User: How does this 63-residue minibinder sit on its target, an HhH-GPD domain-containing protein from Pseudonocardiaceae?

Target: MGVPATDLSTLSLPGWAVPTAPRRVAVAGQAIRIRREWWQRSIASRRLPGAPPSASTLTRADVWEPGEDVFALLWRTLAWGSGSHLRQNSARLNSIERDLPRAAELLTRAAAESRRDPARAYAVLRPDRHNLIPGLGPSFFTKFLYFAGGGAPGHPCLILDRVVASALREFGWGSLHRAGPWPVDSYERYCGLLARWASEHGCAPDEVEAAIFSGRVTRPASTRM

Starting design: SEKEKEKILKKLRKIYRKLKKILSKLLKESAKNPGNPEITAKIKAIEVEIEAVFSAIVKVIKQ

Folding the sequences together gives this model.
């Protein structure tokens, strides 16, 4: 028996987190400098499938570029999500290399479910308290679930990470785990909450997520008042 | 059928793992005998087989 689940029906999106820029700029154009050569060497040295990123900067639009290779999607996702900080990525690549067919099955299923149901998609990769791909936890695999939607504004899965989770706690979601890993029902409620806020503000849910994330990384907590 | 699909995947995953073990052994031999053309040829052959088996797995997953 944990902390009682917060009633999200009364939570409001703070004014600073309301999207104000066009989605093509604020979301699709959100750019991260990446360690391109590291990814190219790391994928090649392990003989892993899927083209590694070919550019030194990736936007969200570059990551969600259509393609049938879940590994290429994952490499772009991990590169974008990591930026210049590579700390867990060798471990993630090693885990995938140890059982490549299993990773292919899980990622393909998760990508398919991501377009239908956030809870089902999340549960493909974390059905209980353990990541089925070791080292690939919710902060990164929810990015994969999001990007698998190809940039569709109606895509059900959203990015959840420590930055966004911390903000949501400050907004009043007291039962949400601060740093993760989050249970499936928290992810489902998260995607539902942002969809509600997006509807209330006439925008797409990923615009809300991006506005929360952007506001936190450009404004230290002491100045967000 | 889904049962037939899972049966095929199980077989292919087993073959994949066996080929990966063979490749691992050949890479160790190659490090001990750099430039040996027979070892190099065996590595290339195994890599082709691994790619073929993996491609088959992906196709079955997508059915």
């Amino acid at each position: 028996m944990g902390v009682p689940a917060t009633d999200l029906s009364t939570l409001s999106l703070p004014g600073w987190a309301v999207p104000t820029a066009p989605r093509r700029v604020a979301v699709a154009g959100q750019a991260i400098r990446i360690r391109r050569e590291w990814w190219q060497r790391s994928i090649a040295s392990r003989r892993l499938p899927g083209a590694p990123p070919s550019a030194s900067t990736l936007t969200r639009a570059d990551v969600w570029e259509p393609g049938e290779d879940v590994f290429a999607l994952l490499w772009r996702t991990l590169a974008w999500g990591s930026g210049s900080h590579l700390r867990q990525n060798s471990a993630r690549l090693n885990s995938i290399e140890r059982d490549l067919p299993r990773a292919a099955e899980l990622l393909t299923r998760a990508a398919a479910e991501s377009r239908r149901d956030p809870a089902r998609a999340y549960a493909v990769l974390r059905p209980d308290r353990h990541n089925l791909i070791p080292g690939l936890g919710p902060s990164f695999f929810t990015k994969f679930l999001y990007f698998a939607g190809g940039g569709a504004p109606g895509h059900p899965c959203l990015i959840l990470d420590r930055v966004v989770a911390s903000a949501l706690r400050e907004f009043g979601w007291g039962s949400l785990h601060r740093a993760g890993p989050w249970p499936v029902d928290s992810y489902e409620r998260y995607c539902g909450l942002l969809a509600r806020w997006a509807s209330e503000h006439g925008c797409a849910p990923d615009e809300v997520e991006a506005a929360i994330f952007s506001g936190r990384v450009t404004r230290p907590a002491s100045t967000r008042m | 059928s889904e049962k037939e699909k899972e049966k095929i995947l199980k077989k292919l995953r087993k073959i994949y793992r066996k080929l990966k073990k063979i490749l691992s052994k050949l890479l160790k031999e190659s490090a001990k005998n750099p430039g040996n053309p027979e070892i190099t040829a065996k590595i290339k052959a195994i890599e082709v087989e691994i790619e073929a088996v993996f491609s088959a797995i992906v196709k079955v997953i997508k059915q």

Model: Its second helix lays Phe54, Ile57 and Ile61 across a largely nonpolar target patch around Leu100, Pro101 and Ala104, and Tyr16 joins from the first helix. Binder Arg13 and Glu47 form salt bridges with target Glu105 and Arg47, respectively. All structures and outcomes here are computed, so real binding may differ.

User: Would changing binder arginine 13 to isoleucine and isoleucine 61 to leucine hurt its grip?

Model: Yes, predicted binding weakens sharply. Isoleucine cannot keep the salt bridge to target Glu105, and leucine reshapes a side chain that lies against Ala104, Glu105 and Thr108. The mutant has no reliable pose, and either mutation could be responsible.

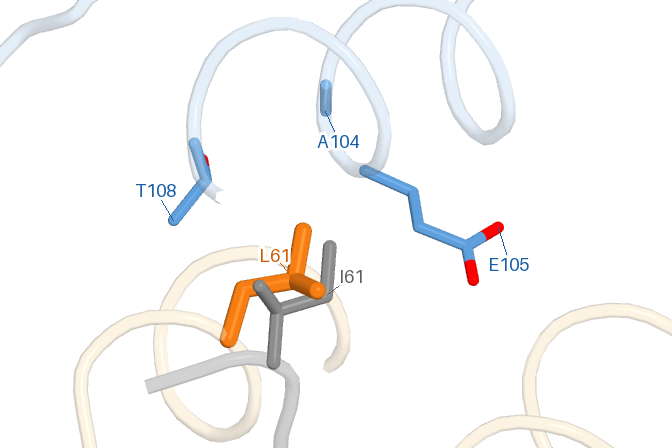
Isoleucine 61 to leucine, with the old side chain gray, the new one orange, and target Ala104, Glu105 and Thr108 blue. These views use one predicted model apiece and draw its polar contacts as dashes; the text follows the consensus of the predictions, so the two can differ.

User: Does binding get worse or better with glutamate 6 to leucine, phenylalanine 54 to glutamine and isoleucine 61 to lysine?

Model: Much worse, by prediction, with no clear placement on the target. Leucine removes a negative charge near target Glu105, but two hydrophobic contact residues turn polar, which plausibly costs far more.

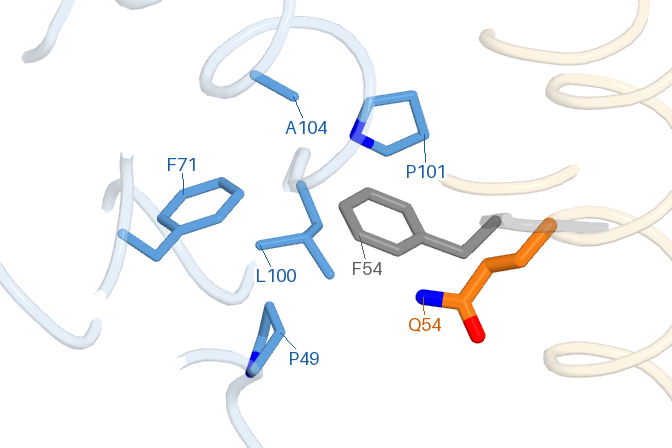
Phenylalanine 54 to glutamine, beside target Pro49, Phe71, Leu100, Pro101 and Ala104.

User: Tell me whether the asparagine 33 to aspartate mutant gains or loses affinity.

Model: Neither; predicted affinity is about the same. This loop position makes no lasting target contact with either side chain. The starting design remains the parent sequence, on which mutations are made.

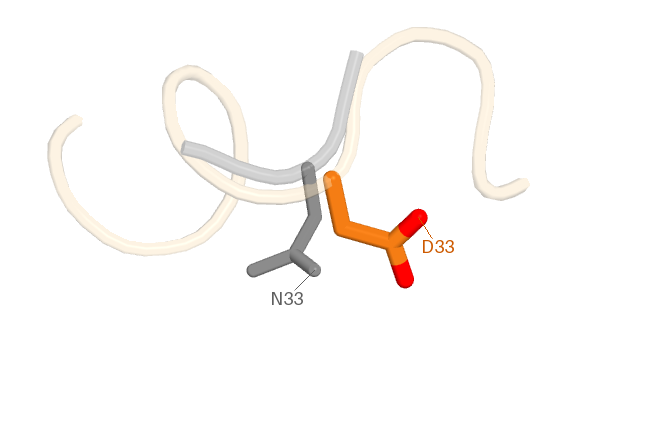
Asparagine 33 to aspartate, with no target residue close enough to show.

User: Does isoleucine 61 to valine strengthen binding?

Model: No, modelled binding gets weaker, and the pose becomes uncertain. Valine is one carbon smaller, so it probably fills the space against target Ala104, Glu105 and Thr108 less well.

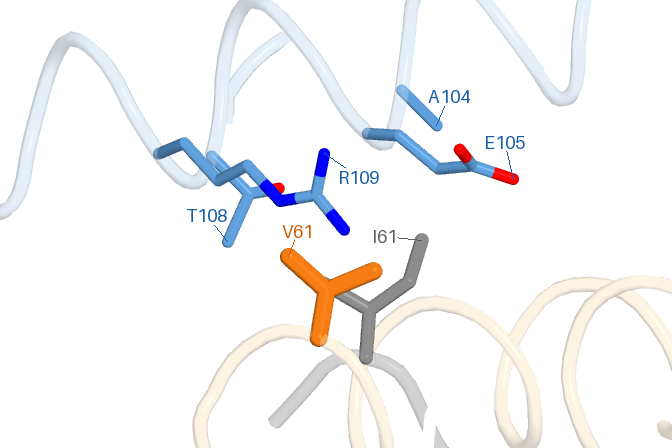
Isoleucine 61 to valine, beside target Ala104, Glu105, Thr108 and Arg109.

User: Would glutamate 6 to glutamine with glutamate 47 to aspartate loosen the binder's hold?

Model: No, it is expected to tighten it, and this mutant becomes the parent sequence. Gln6, in the first helix, just brushes target Glu105 without the old like charge, while the shorter Asp47 keeps the bridge to target Arg47. Reduced repulsion is a plausible reason, though neither mutation is tested alone.

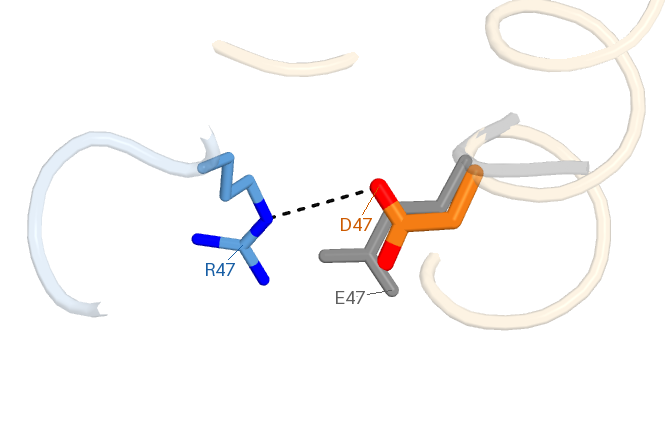
Binder glutamate 47 to aspartate, beside target Arg47.

User: Is binding worse or better with tyrosine 16 to valine?

Model: Far worse, the prediction says. Tyr16 rests against target Leu100 and Pro101, whereas the mutant finds no dependable pose. Valine probably cannot reach as far as the ring, and it suits a helix less well.

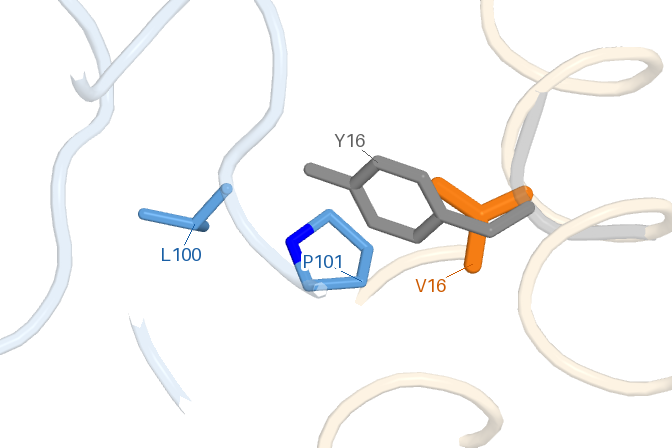
Tyrosine 16 to valine, overlaid on the parent's pose beside target Leu100 and Pro101.

User: Tell me whether glutamate 51 to lysine gains or loses affinity.

Model: It gains predicted affinity and is carried forward. Neither residue at this second-helix position steadily touches the target, so contacts do not explain the gain. Longer-range electrostatics might contribute.

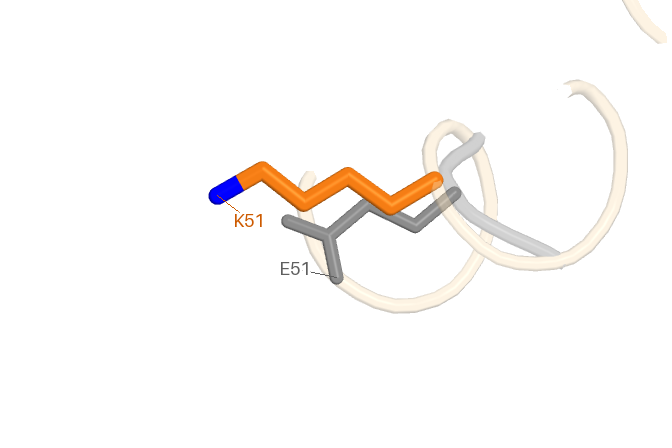
Glutamate 51 to lysine, with no target residue near enough to draw.

User: Do arginine 13 to glutamine and phenylalanine 54 to methionine strengthen binding?

Model: No, computed binding gets much weaker. Gln13 still meets target Pro101 but lacks the bridge to Glu105. Met54 touches target Leu100 and Pro101, giving up the ring's contacts with Pro49, Phe71 and Ala104. Both losses may matter.

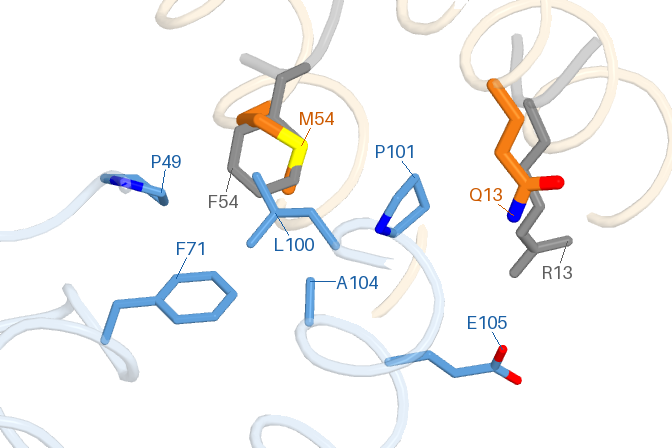
Phenylalanine 54 to methionine and arginine 13 to glutamine, with target Pro49, Phe71, Leu100, Pro101, Ala104 and Glu105.

User: Would aspartate 47 to histidine with phenylalanine 54 to methionine hurt the grip?

Model: Yes, it is predicted to weaken binding. His47 lies against target Arg47, with a hydrogen bond replacing the salt bridge. Met54 again misses target Pro49, Phe71 and Ala104, suggesting that a flexible chain substitutes poorly for a broad ring, although its effect is not isolated.

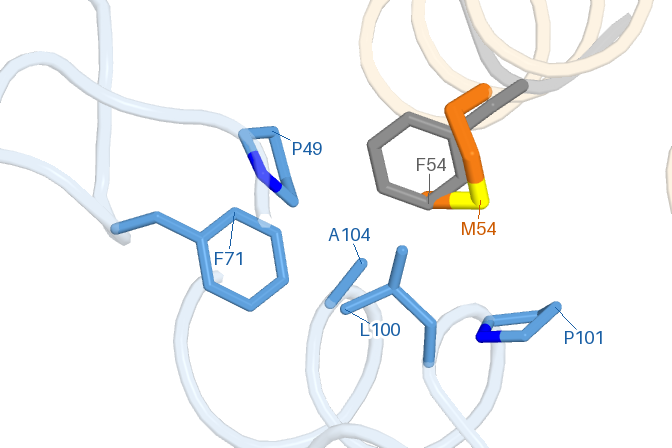
Phenylalanine 54 to methionine, among target Pro49, Phe71, Leu100, Pro101 and Ala104.

User: Does binding get worse or better with arginine 13 to histidine and aspartate 47 to tryptophan?

Model: Much worse is the expectation. The mutations remove the charged partners of target Glu105 and Arg47, a likely cost, but the pose is too uncertain to say what the new rings touch.

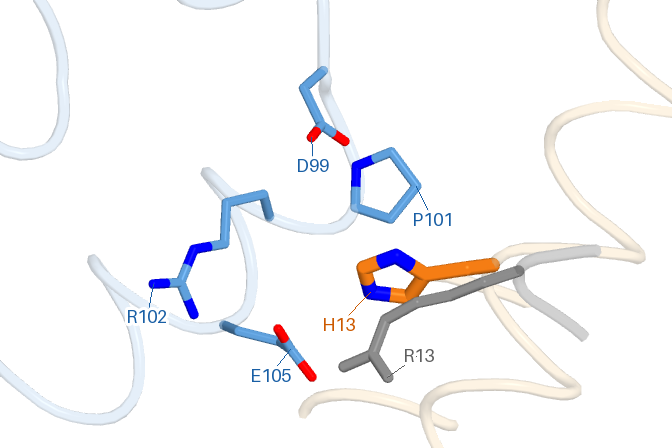
Arginine 13 to histidine, near target Asp99, Pro101, Arg102 and Glu105.

User: Tell me whether affinity rises or falls with lysine 20 to histidine and valine 48 to alanine.

Model: Predicted affinity falls steeply. Neither position has a stable target contact before or after, so the interface offers no explanation. Alanine in the second helix might weaken the binder's own packing, but that is conjecture.

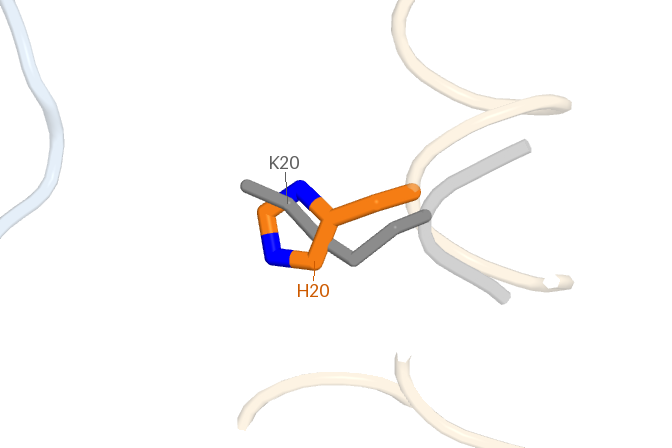
Lysine 20 to histidine, with no target residue within drawing range.

User: Do arginine 13 to tyrosine and tyrosine 16 to valine strengthen binding?

Model: No, modelled binding is far weaker, with no trustworthy pose. The first helix gives up both the charge that pairs with target Glu105 and the ring that covers Pro101. A tyrosine one turn away apparently cannot compensate.

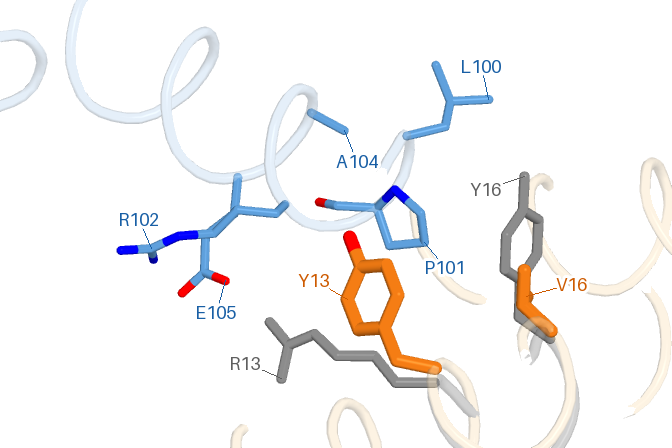
Arginine 13 to tyrosine and tyrosine 16 to valine, overlaid on the parent's pose near target Leu100, Pro101, Arg102, Ala104 and Glu105.

User: Would leucine 23 to phenylalanine with lysine 62 to leucine hurt the grip?

Model: Yes, a large loss is predicted. In the first helix, Phe23 presses on target Arg47, which Leu23 only grazes. Near the binder's end, Leu62 skims target Thr108 and loses lysine's hydrogen bond to the Glu68 backbone. Binder Lys51 also ends up near the like charge of target Arg47. These costs may outweigh the added packing.

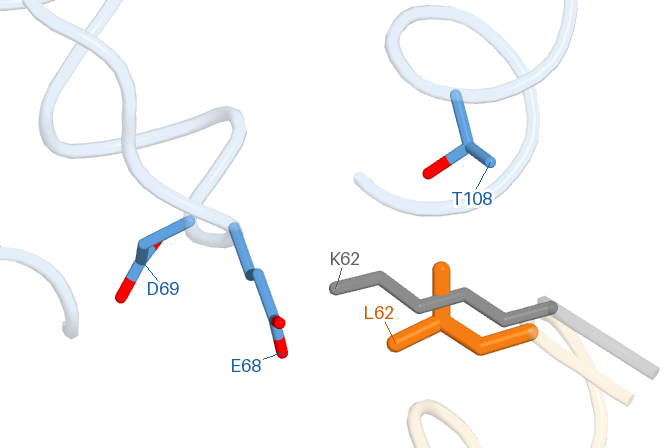
Lysine 62 to leucine, beside target Glu68, Asp69 and Thr108.

User: Is binding worse or better with tyrosine 16 to tryptophan, arginine 17 to leucine and isoleucine 43 to valine?

Model: Better, by prediction, making this the parent sequence. Where Tyr16 meets target Pro101, Trp16 spreads across Arg98, Asp99, Leu100 and Pro101. Leu17 lightly touches target Arg98, whereas Arg17 has no steady contact, and position 43 still grazes target Arg47. Binder Arg13 also switches its bridge from Glu105 to Asp99. The larger ring may help, but the mutations share the credit.

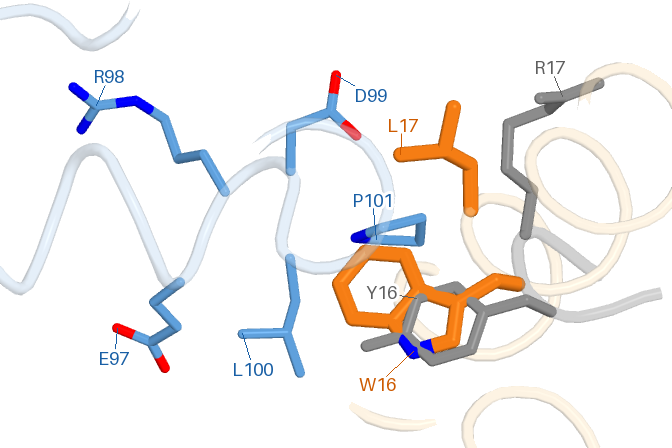
Tyrosine 16 to tryptophan and arginine 17 to leucine, along target Glu97 through Pro101.

User: Tell me whether lysine 20 to histidine with serine 24 to glutamine gains or loses affinity.

Model: It gains computed affinity, and both mutations are kept. His20 settles against target Glu97, which lysine only brushes, and Gln24 just reaches it, unlike serine. Binder Leu17 now rests on target Asp99, while Trp16 lets go of Arg98 and Asp99. Extending contact along the first helix may help. His20 also appears in the much poorer mutant with Ala48, so the accompanying residues seem to matter.

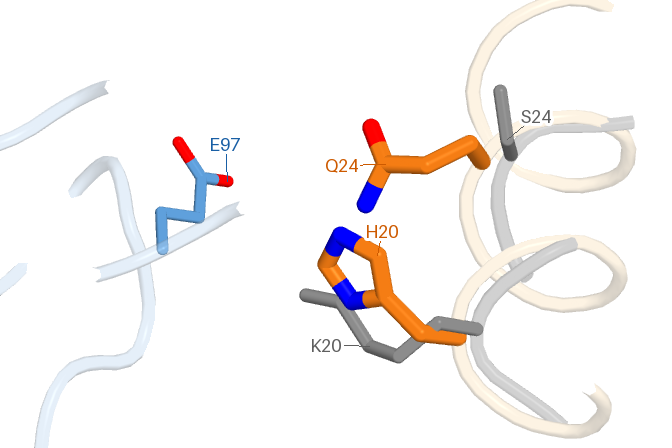
Lysine 20 to histidine and serine 24 to glutamine, beside target Glu97.

User: Which design is best overall?

Model: That last mutant, which has a confidently modelled interface and is predicted to bind far better than the start. It carries Gln6, Trp16, Leu17, His20, Gln24, Val43, Asp47 and Lys51.

Final design: SEKEKQKILKKLRKIWLKLHKILQKLLKESAKNPGNPEITAKVKAIDVEIKAVFSAIVKVIKQ

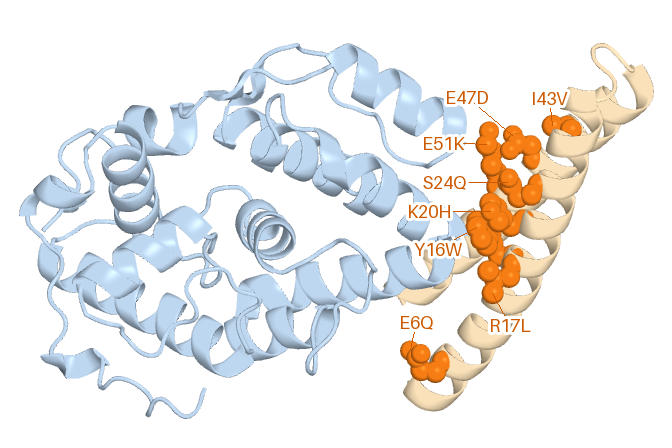
The final complex, with the target pale blue, the binder pale orange and side chains that differ from the start as orange spheres.

User: What does this target want from a binder?

Model: The predictions favor a hydrophobic center: binder Phe54 against target Pro49, Phe71, Leu100 and Ala104, Ile57 on Pro101, Ile61 against Ala104, Glu105 and Thr108, and a large aromatic at 16 over Leu100 and Pro101.

Around it, they favor binder Arg13 pairing with target Asp99 or Glu105, Asp47 pairing with target Arg47, and neutral Gln6 hydrogen bonding to Glu105. Binder Leu17 and His20 extend the packing to target Asp99 and Glu97, and lysine is preferred to glutamate at 51 despite making no steady contact.

The clearest changes to avoid are shrinking binder position 16 or 61 to valine. Replacing Phe54 or removing the charges at 13 and 47 also looks unfavorable, though that evidence comes only from combined mutations.